# Substitutions in a nanobody against a GCN5-related N-acetyltransferase

The target, a GCN5-related N-acetyltransferase from Pseudodesulfovibrio: MRKHDIRTATRTDIEAISRLYENLLHEWNVPPGDDAARGYLHLLERQLEQGAVFIAERDGTLAGAMSYIDAALTQLVPEGRAHLTSAVVVPAHRRRGIASALLHAIASNCRRLGIRRITTDCARDNTAALGLLMRQGFREYDETSRLNQTPADIFLEIDTEMLTAGGQDGRKDQN

The starting nanobody: DVQLVESGGGLVQPGGSLRLSCAASESLYNVFKNAWYRQGPGEQRELVAVIRINGRTDYADSVKGRFTISRDNAKNMVYLLMSNLRPEDTAVYYCNRMYLGPWGQGTQVTVSS

A model of the two together, with the target as the first chain:
Amino acid sequence: MRKHDIRTATRTDIEAISRLYENLLHEWNVPPGDDAARGYLHLLERQLEQGAVFIAERDGTLAGAMSYIDAALTQLVPEGRAHLTSAVVVPAHRRRGIASALLHAIASNCRRLGIRRITTDCARDNTAALGLLMRQGFREYDETSRLNQTPADIFLEIDTEMLTAGGQDGRKDQN
Amino acid sequence: DVQLVESGGGLVQPGGSLRLSCAASESLYNVFKNAWYRQGPGEQRELVAVIRINGRTDYADSVKGRFTISRDNAKNMVYLLMSNLRPEDTAVYYCNRMYLGPWGQGTQVTVSS
Repeated sequence: MRKHDIRTATRTDIEAISRLYENLLHEWNVPPGDDAARGYLHLLERQLEQGAVFIAERDGTLAGAMSYIDAALTQLVPEGRAHLTSAVVVPAHRRRGIASALLHAIASNCRRLGIRRITTDCARDNTAALGLLMRQGFREYDETSRLNQTPADIFLEIDTEMLTAGGQDGRKDQN
Repeated sequence: DVQLVESGGGLVQPGGSLRLSCAASESLYNVFKNAWYRQGPGEQRELVAVIRINGRTDYADSVKGRFTISRDNAKNMVYLLMSNLRPEDTAVYYCNRMYLGPWGQGTQVTVSS
């Protein structure tokens, strides 16, 4: 199949996922030894143990990854919620629906776990990510609008069911 | 249990400085967007400063140039260095991760004229 294979990642994937994220951080001029990079790898290991990392592959090659945290990982996330922590798509595979497919796979997993709400945040100037999230039905959630007084960030939420209601039959990307 | 403990508040004269600290029991602190908020008497809680996973920072206009958010991932600490303090900075200061986590008890900063 020419489409991507979506699956949960395991510890055997950690090197490929780490390289994907290090390349992205390099594009953003974040040094490999920076504390943020090391902290990300620690989070990744814990997420892998919880089955909270999803990857897209094409022809055995990693095309993208998306991950989340929930109450099983940390008390910082309330019961019944998952928060998306990372999403990256290899540049050569961008604009081919990989991010949407990863999101739908995460949503299906969240529904099985009884997680009814998915949240995330992004920079307001990340128009590609914001556009994707809005097209999927994410909306700015009210509790953060007054607390997010800088213009740089937007906090978004969606009911998990909104992402899974049409996913069984090929919810089609309008764009 | 993961707990957020703010400290470093106190009484200070206008023009003074304080460094607030936020301790967390887990090393996951360094991979979240970390933020400081404050709540003055009779006011709603407002965002003061944020540091993102890639190290970018943003500040409320009222504190730009006077406050600096930073972190020390080896110690699971986030800091707010406040300088040139003004009476309107009087508030309870809170740290939080992406608004989604529980709020701590905060630390009181009082700037008395």

The site spans the target's helical surface around Ala36, Tyr40 and Leu43, a loop carrying Leu76, strands bearing Asp121, Asp153 and Phe155, and the stretch from Arg146 to Ala152. Substitutions are always in the nanobody, numbered sequentially rather than by an antibody scheme. All structures and outcomes here are computed, not measured.

## 1. Val31Pro and Pro102Glu

In CDR1, Val31 rests against the target's Gly39, Tyr40 and Leu43, while Pro102 in CDR3 meets its Leu76. Predicted binding falls below that of the starting design. The mutant has no reliable pose; proline may distort CDR1, or glutamate may suit leucine poorly.

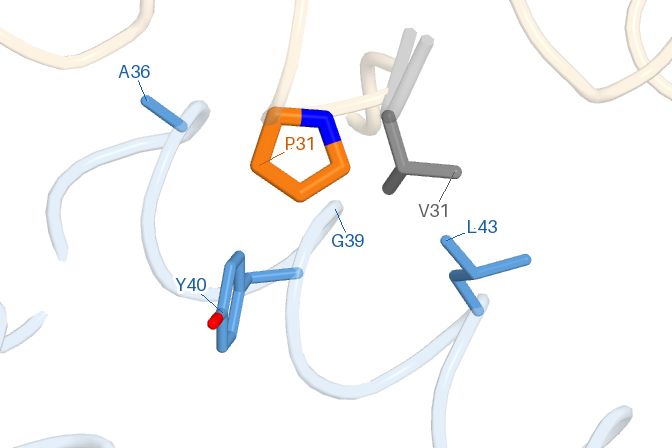
Val31Pro near Gly39, Tyr40 and Leu43, with the old side chain gray, the new one orange and target residues blue. These views use one predicted model apiece and draw its polar contacts as dashes; the text counts only contacts that most of the models share.

## 2. Asn54Lys

Asn54 in CDR2 only brushes the target's Trp28 and Val30. The substitution is a predicted loss for binding. No dependable pose emerges, though a long, charged side chain may be awkward beside these nonpolar residues.

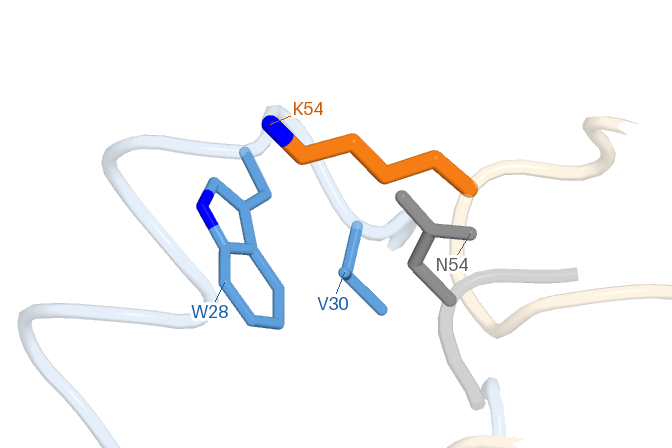
Asn54Lys beside the target's Trp28 and Val30.

## 3. Phe32Val and Tyr99Asp

Phe32 in CDR1 contacts the target's Ile69 and Leu76, and Tyr99 in CDR3 its Thr144. The pair yields a binder predicted to match the starting design, and is not kept. The pose shifts: Val32 retains only Ile69, while Asp99 hydrogen-bonds to Thr144 and touches the target's Tyr141. Gains and losses may cancel.

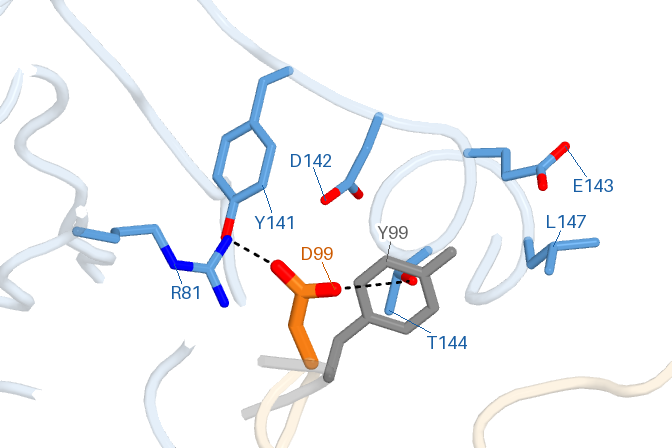
Tyr99Asp near the target's Tyr141, Thr144 and Leu147.

## 4. Ile53Ser and Asp58Glu

In CDR2, Ile53 grazes the target's Ala36 and Asp58 lies against its Thr150. Modelled binding goes down. Without a trustworthy pose, neither the lost nonpolar bulk nor the longer acid can be singled out.

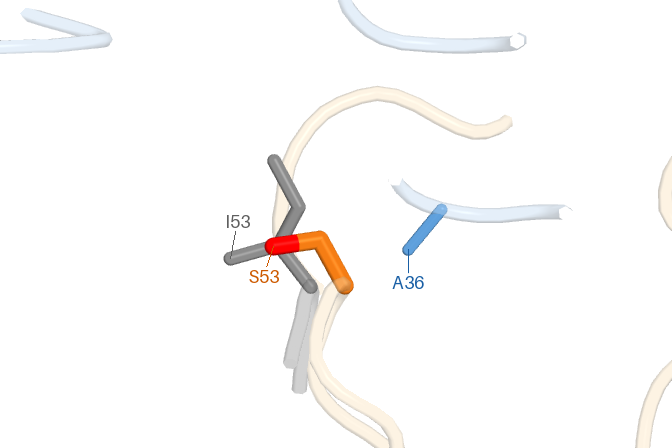
Ile53Ser by the target's Ala36, with the mutant laid onto the earlier design's pose.

## 5. Asn30Arg and Pro102Ala

Asn30 in CDR1 hardly reaches the target's Asp35 and Gly39, and Pro102 sits on its Leu76. This form is predicted to perform on a par with the starting design, which stays. Arg30 remains peripheral despite the nearby acid, and Ala102 has no consistent contact, suggesting that proline's packing is dispensable.

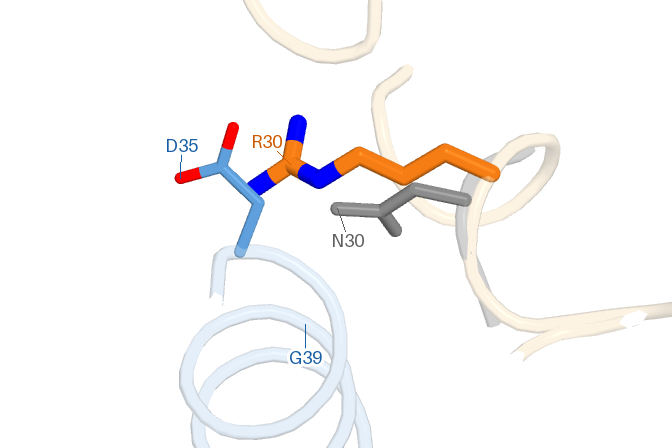
Asn30Arg near the target's Asp35 and Gly39.

## 6. Arg52Met

Arg52 in CDR2 forms a salt bridge with the target's Asp153. Predicted binding improves greatly, making this the best design so far.

Met52 only skims Thr150, Ala152 and Asp153. Elsewhere, the nanobody's Tyr37 gains a hydrogen bond to the target's Leu147 backbone, its Arg45 backbone bonds to Arg146, and its Val50 settles on Thr150. Removing arginine probably lets this face seat better. A salt bridge need not repay the cost of stripping water from its charges, and the nanobody's Lys33 already pairs with Asp153 in the starting design.

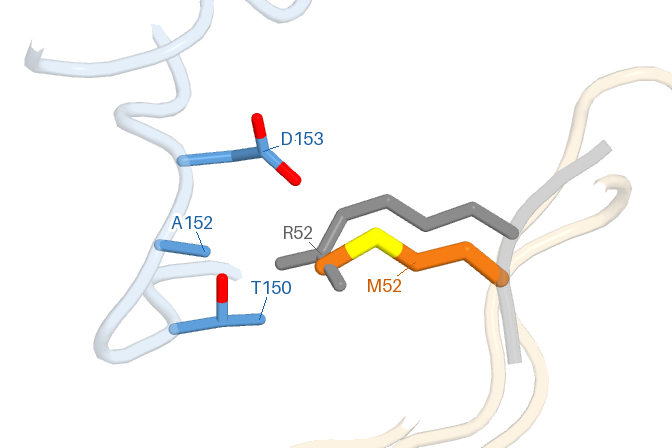
Arg52Met near the target's Thr150, Ala152 and Asp153.

## 7. Gly101Ser

Gly101 in CDR3 now makes only glancing contact with the target's Leu76. The predicted result is a large loss relative to the best design so far, with no reliable pose. Glycine permits backbone angles that other residues resist, and the loop may need that freedom.

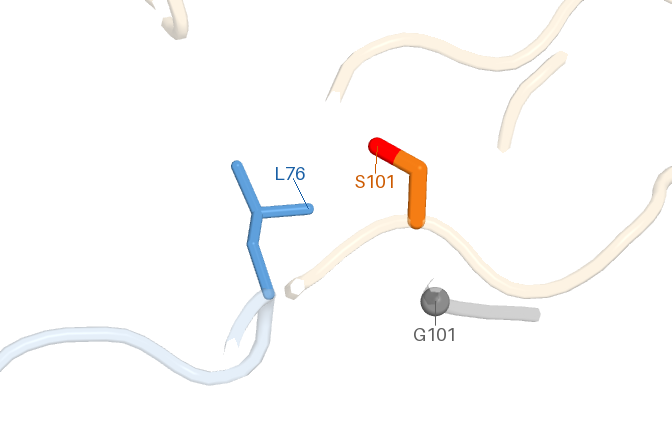
Gly101Ser by the target's Leu76, with the mutant laid onto the earlier design's pose.

## 8. Met52Tyr and Leu100Phe

Met52 sits loosely by the target's Thr150, Ala152 and Asp153, while Leu100 in CDR3 contacts its Thr144 and Leu147. The pair is a predicted gain for binding, and both are carried forward.

Tyr52 packs against Thr150 and Ala152, hydrogen-bonding to the former and to the latter's backbone. Phe100 reaches the target's Pro78, Thr119, Thr144 and Phe155. Both rings plausibly fill space better, but this mutant cannot divide the credit.

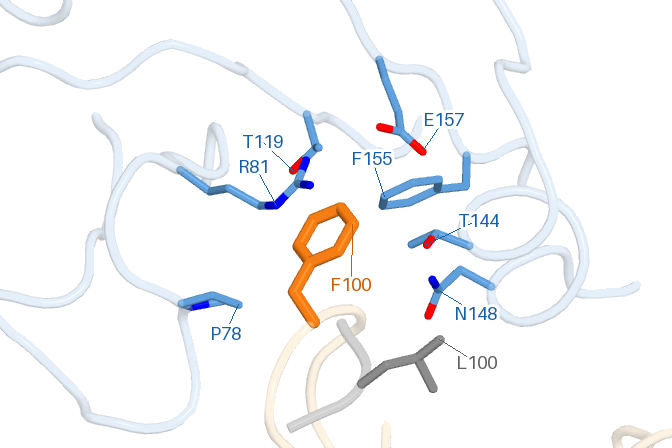
Leu100Phe among the target's Pro78, Thr119, Thr144 and Phe155.

## 9. Ile53Tyr

Ile53 now nestles against the target's Val30, Ala36 and Tyr40. Tyrosine yields a binder predicted to be much looser than the best design so far. There is no dependable pose, but the ring may be too large for this nonpolar patch.

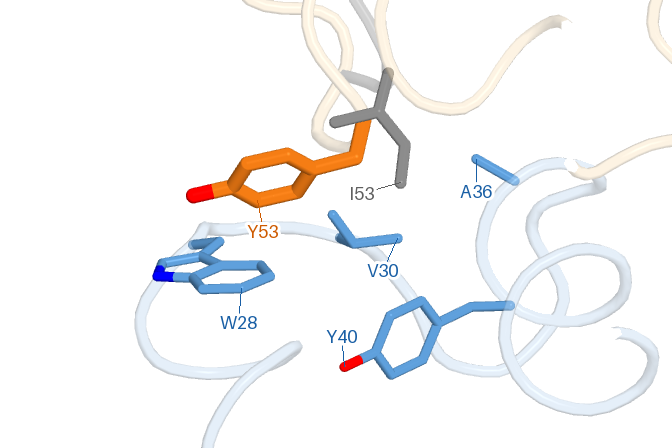
Ile53Tyr near the target's Trp28, Val30, Ala36 and Tyr40.

## 10. Tyr52Phe and Tyr99Pro

Tyr52 hydrogen-bonds to the target's Thr150 and Ala152, and Tyr99 now lies against its Asn148 and Phe155. Computed binding drops sharply relative to the best design so far.

The pose moves, leaving Phe52 with only a light touch on the target's Asp153. Pro99 contacts its His83 and Phe155 and makes a backbone hydrogen bond to Asn148. The missing hydroxyl at 52 and a stiffened CDR3 could both contribute.

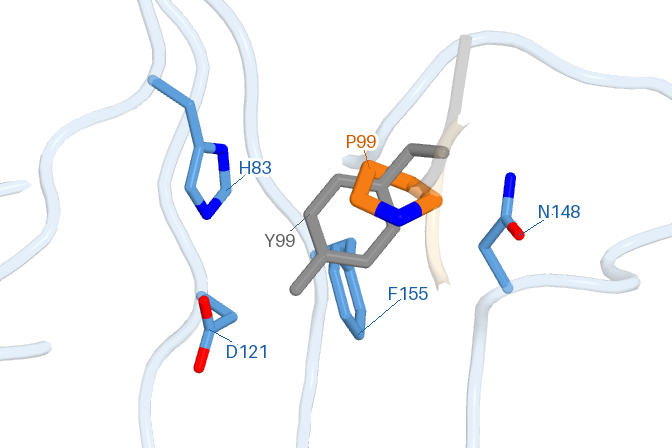
Tyr99Pro near the target's His83, Asn148 and Phe155.

## 11. Leu28Ile and Ile53Leu

Leu28 in CDR1 currently touches the target's Thr74, and Ile53 its Val30, Ala36 and Tyr40. This form is predicted to bind better and becomes the best design so far.

Ile28 contacts the target's Leu43 instead, while Leu53 keeps all three partners and adds Trp28. Different branching may improve the nonpolar fit without adding volume, though neither substitution is tested alone.

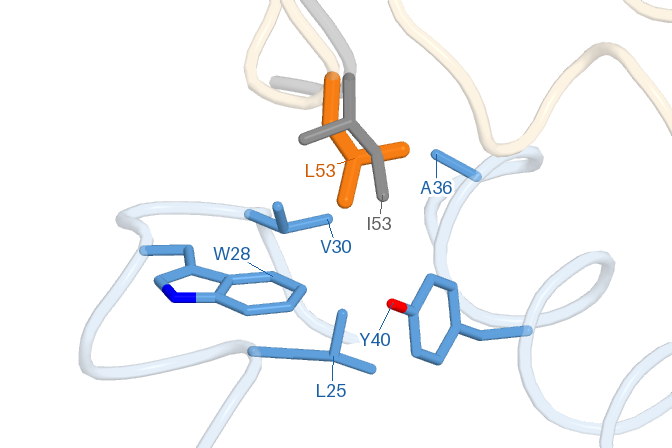
Ile53Leu among the target's Trp28, Val30, Ala36 and Tyr40.

## 12. Tyr52Phe

Tyr52 covers the target's Thr150, Ala152 and Asp153, hydrogen-bonding to the first two. Predicted binding deteriorates versus the best design so far.

Phe52 keeps only the Asp153 packing, and the nanobody's Lys33 loses its salt bridge to that residue. Since only a hydroxyl is removed, that group probably anchors the ring.

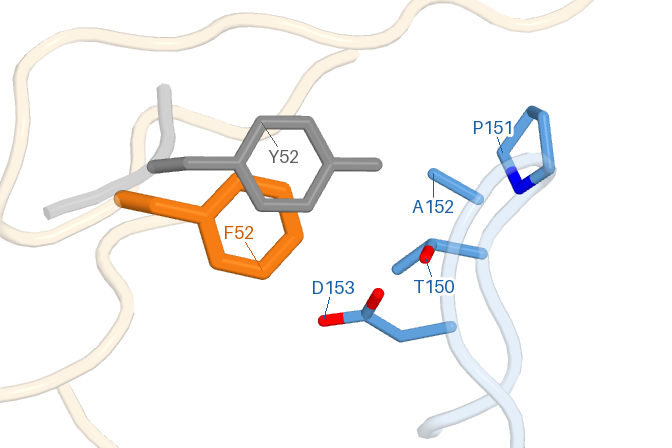
Tyr52Phe beside the target's Thr150, Ala152 and Asp153.

## 13. Met98Val and Tyr99Leu

In CDR3, Met98 touches the target's Leu76. Tyr99 contacts its His83, Asp121, Asn148 and Phe155, with hydrogen bonds to Asp121 and Asn148. The prediction is parity with the best design so far, which is retained.

Val98 has no lasting contact and Leu99 keeps only His83. The contacts do not explain why these losses cost so little.

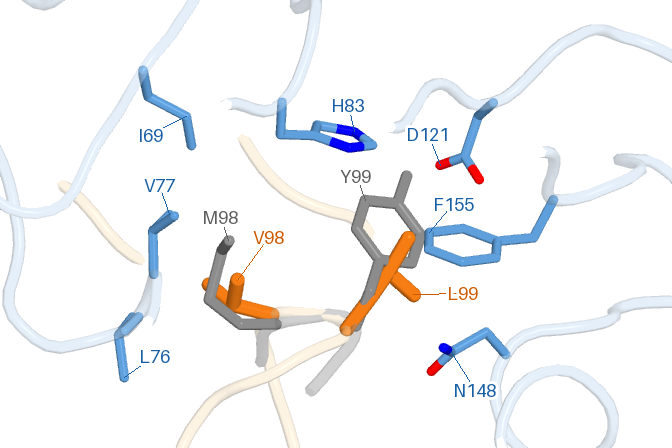
Met98Val and Tyr99Leu near the target's Leu76, His83, Asp121 and Phe155.

## 14. Tyr52Ser

Tyr52 again starts with its packing and hydrogen bonds at the target's Thr150 and Ala152. Serine is a predicted loss against the best design so far. Ser52 scarcely reaches Asp153, so a hydroxyl alone seems insufficient without the ring to position it and supply packing.

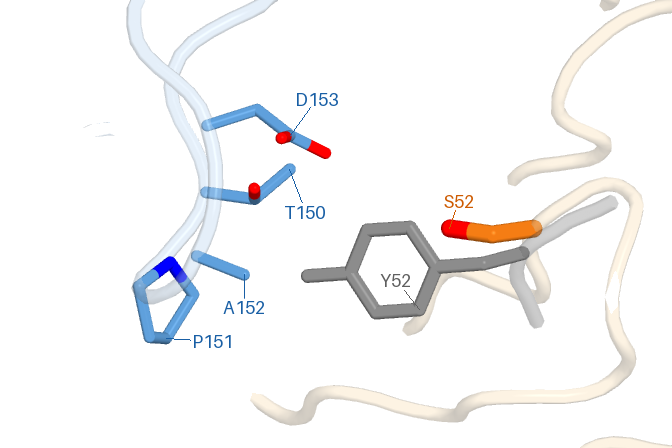
Tyr52Ser beside the target's Thr150, Ala152 and Asp153.

## 15. Tyr52Arg and Phe100Leu

Tyr52 bonds to the target's Thr150 and Ala152, while Phe100 rests on its Pro78, Thr119 and Phe155. Restoring both starting residues yields a far looser predicted binder than the best design so far.

Arg52 regains the Asp153 salt bridge, but the nanobody's Arg45 loses its backbone bond to Arg146. Leu100 contacts the target's His83 and Phe155, giving up Pro78 and Thr119. This fits the earlier evidence against arginine, although leucine may share the cost.

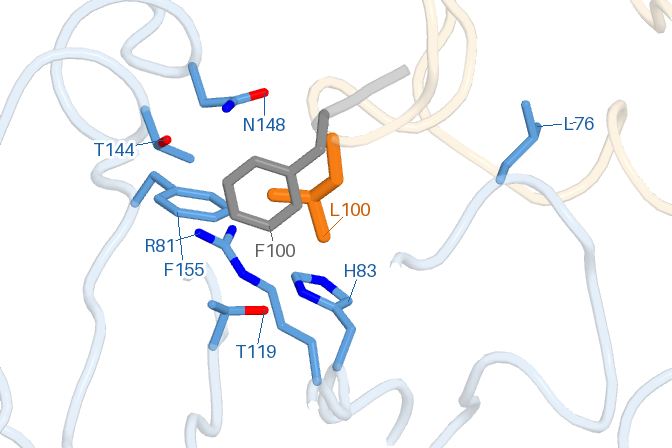
Phe100Leu near the target's His83, Thr119 and Phe155.

## 16. Val31Ile and Leu53Ile

Val31 contacts the target's Gly39 and Tyr40, and Leu53 its Trp28, Val30, Ala36 and Tyr40. Modelled binding stays put, and the pair is not kept.

Ile31 adds the target's Leu43 while the nanobody's Ile28 loses it, and Ile53 gives up Trp28. These look like roughly even trades between similar side chains.

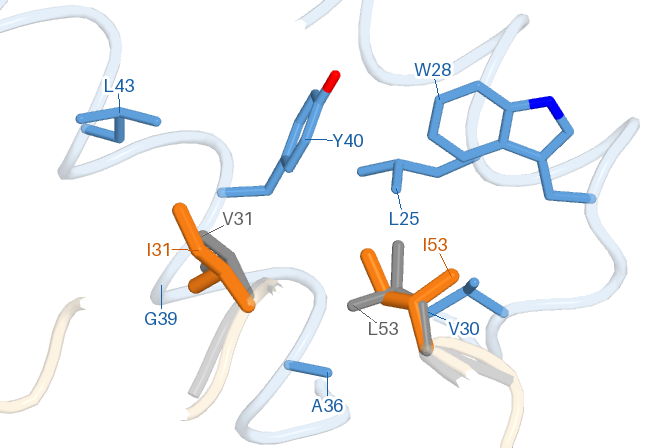
Val31Ile and Leu53Ile near the target's Trp28, Ala36, Tyr40 and Leu43.

## What this target wants from a binder

The overall best is mutant 11, which carries Leu28Ile, Arg52Tyr, Ile53Leu and Leu100Phe. It has a confidently modelled interface and far better predicted binding than the start.

Its sequence: DVQLVESGGGLVQPGGSLRLSCAASESIYNVFKNAWYRQGPGEQRELVAVIYLNGRTDYADSVKGRFTISRDNAKNMVYLLMSNLRPEDTAVYYCNRMYFGPWGQGTQVTVSS

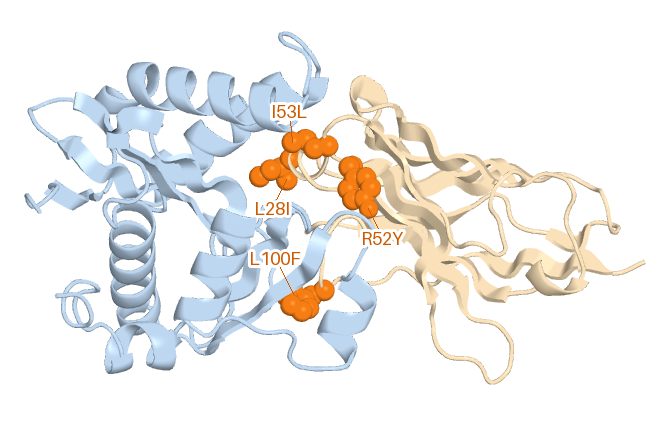
The whole final complex, with the target pale blue, the nanobody pale orange and side chains that differ from the start as orange spheres.

The predictions favor tyrosine at nanobody position 52, where ring and hydroxyl together engage the target's Thr150 and Ala152. They favor a medium aliphatic residue at 53, facing Val30, Ala36 and Tyr40, and aliphatic residues at 28 and 31 along the same helical surface. Phenylalanine at 100 fits against Pro78, Thr119 and Phe155, though its contribution is never isolated. Lys33 pairs with the target's Asp121 and Asp153 but is untested, while 98 and 99 tolerate some change.

The predictions argue against arginine at 52 despite its salt bridge, and against trading Tyr52 for phenylalanine or serine. They also disfavor tyrosine at 53, lysine at 54 and serine in place of Gly101. Prolines at 31 and 99 are suspect, but appear only alongside other substitutions.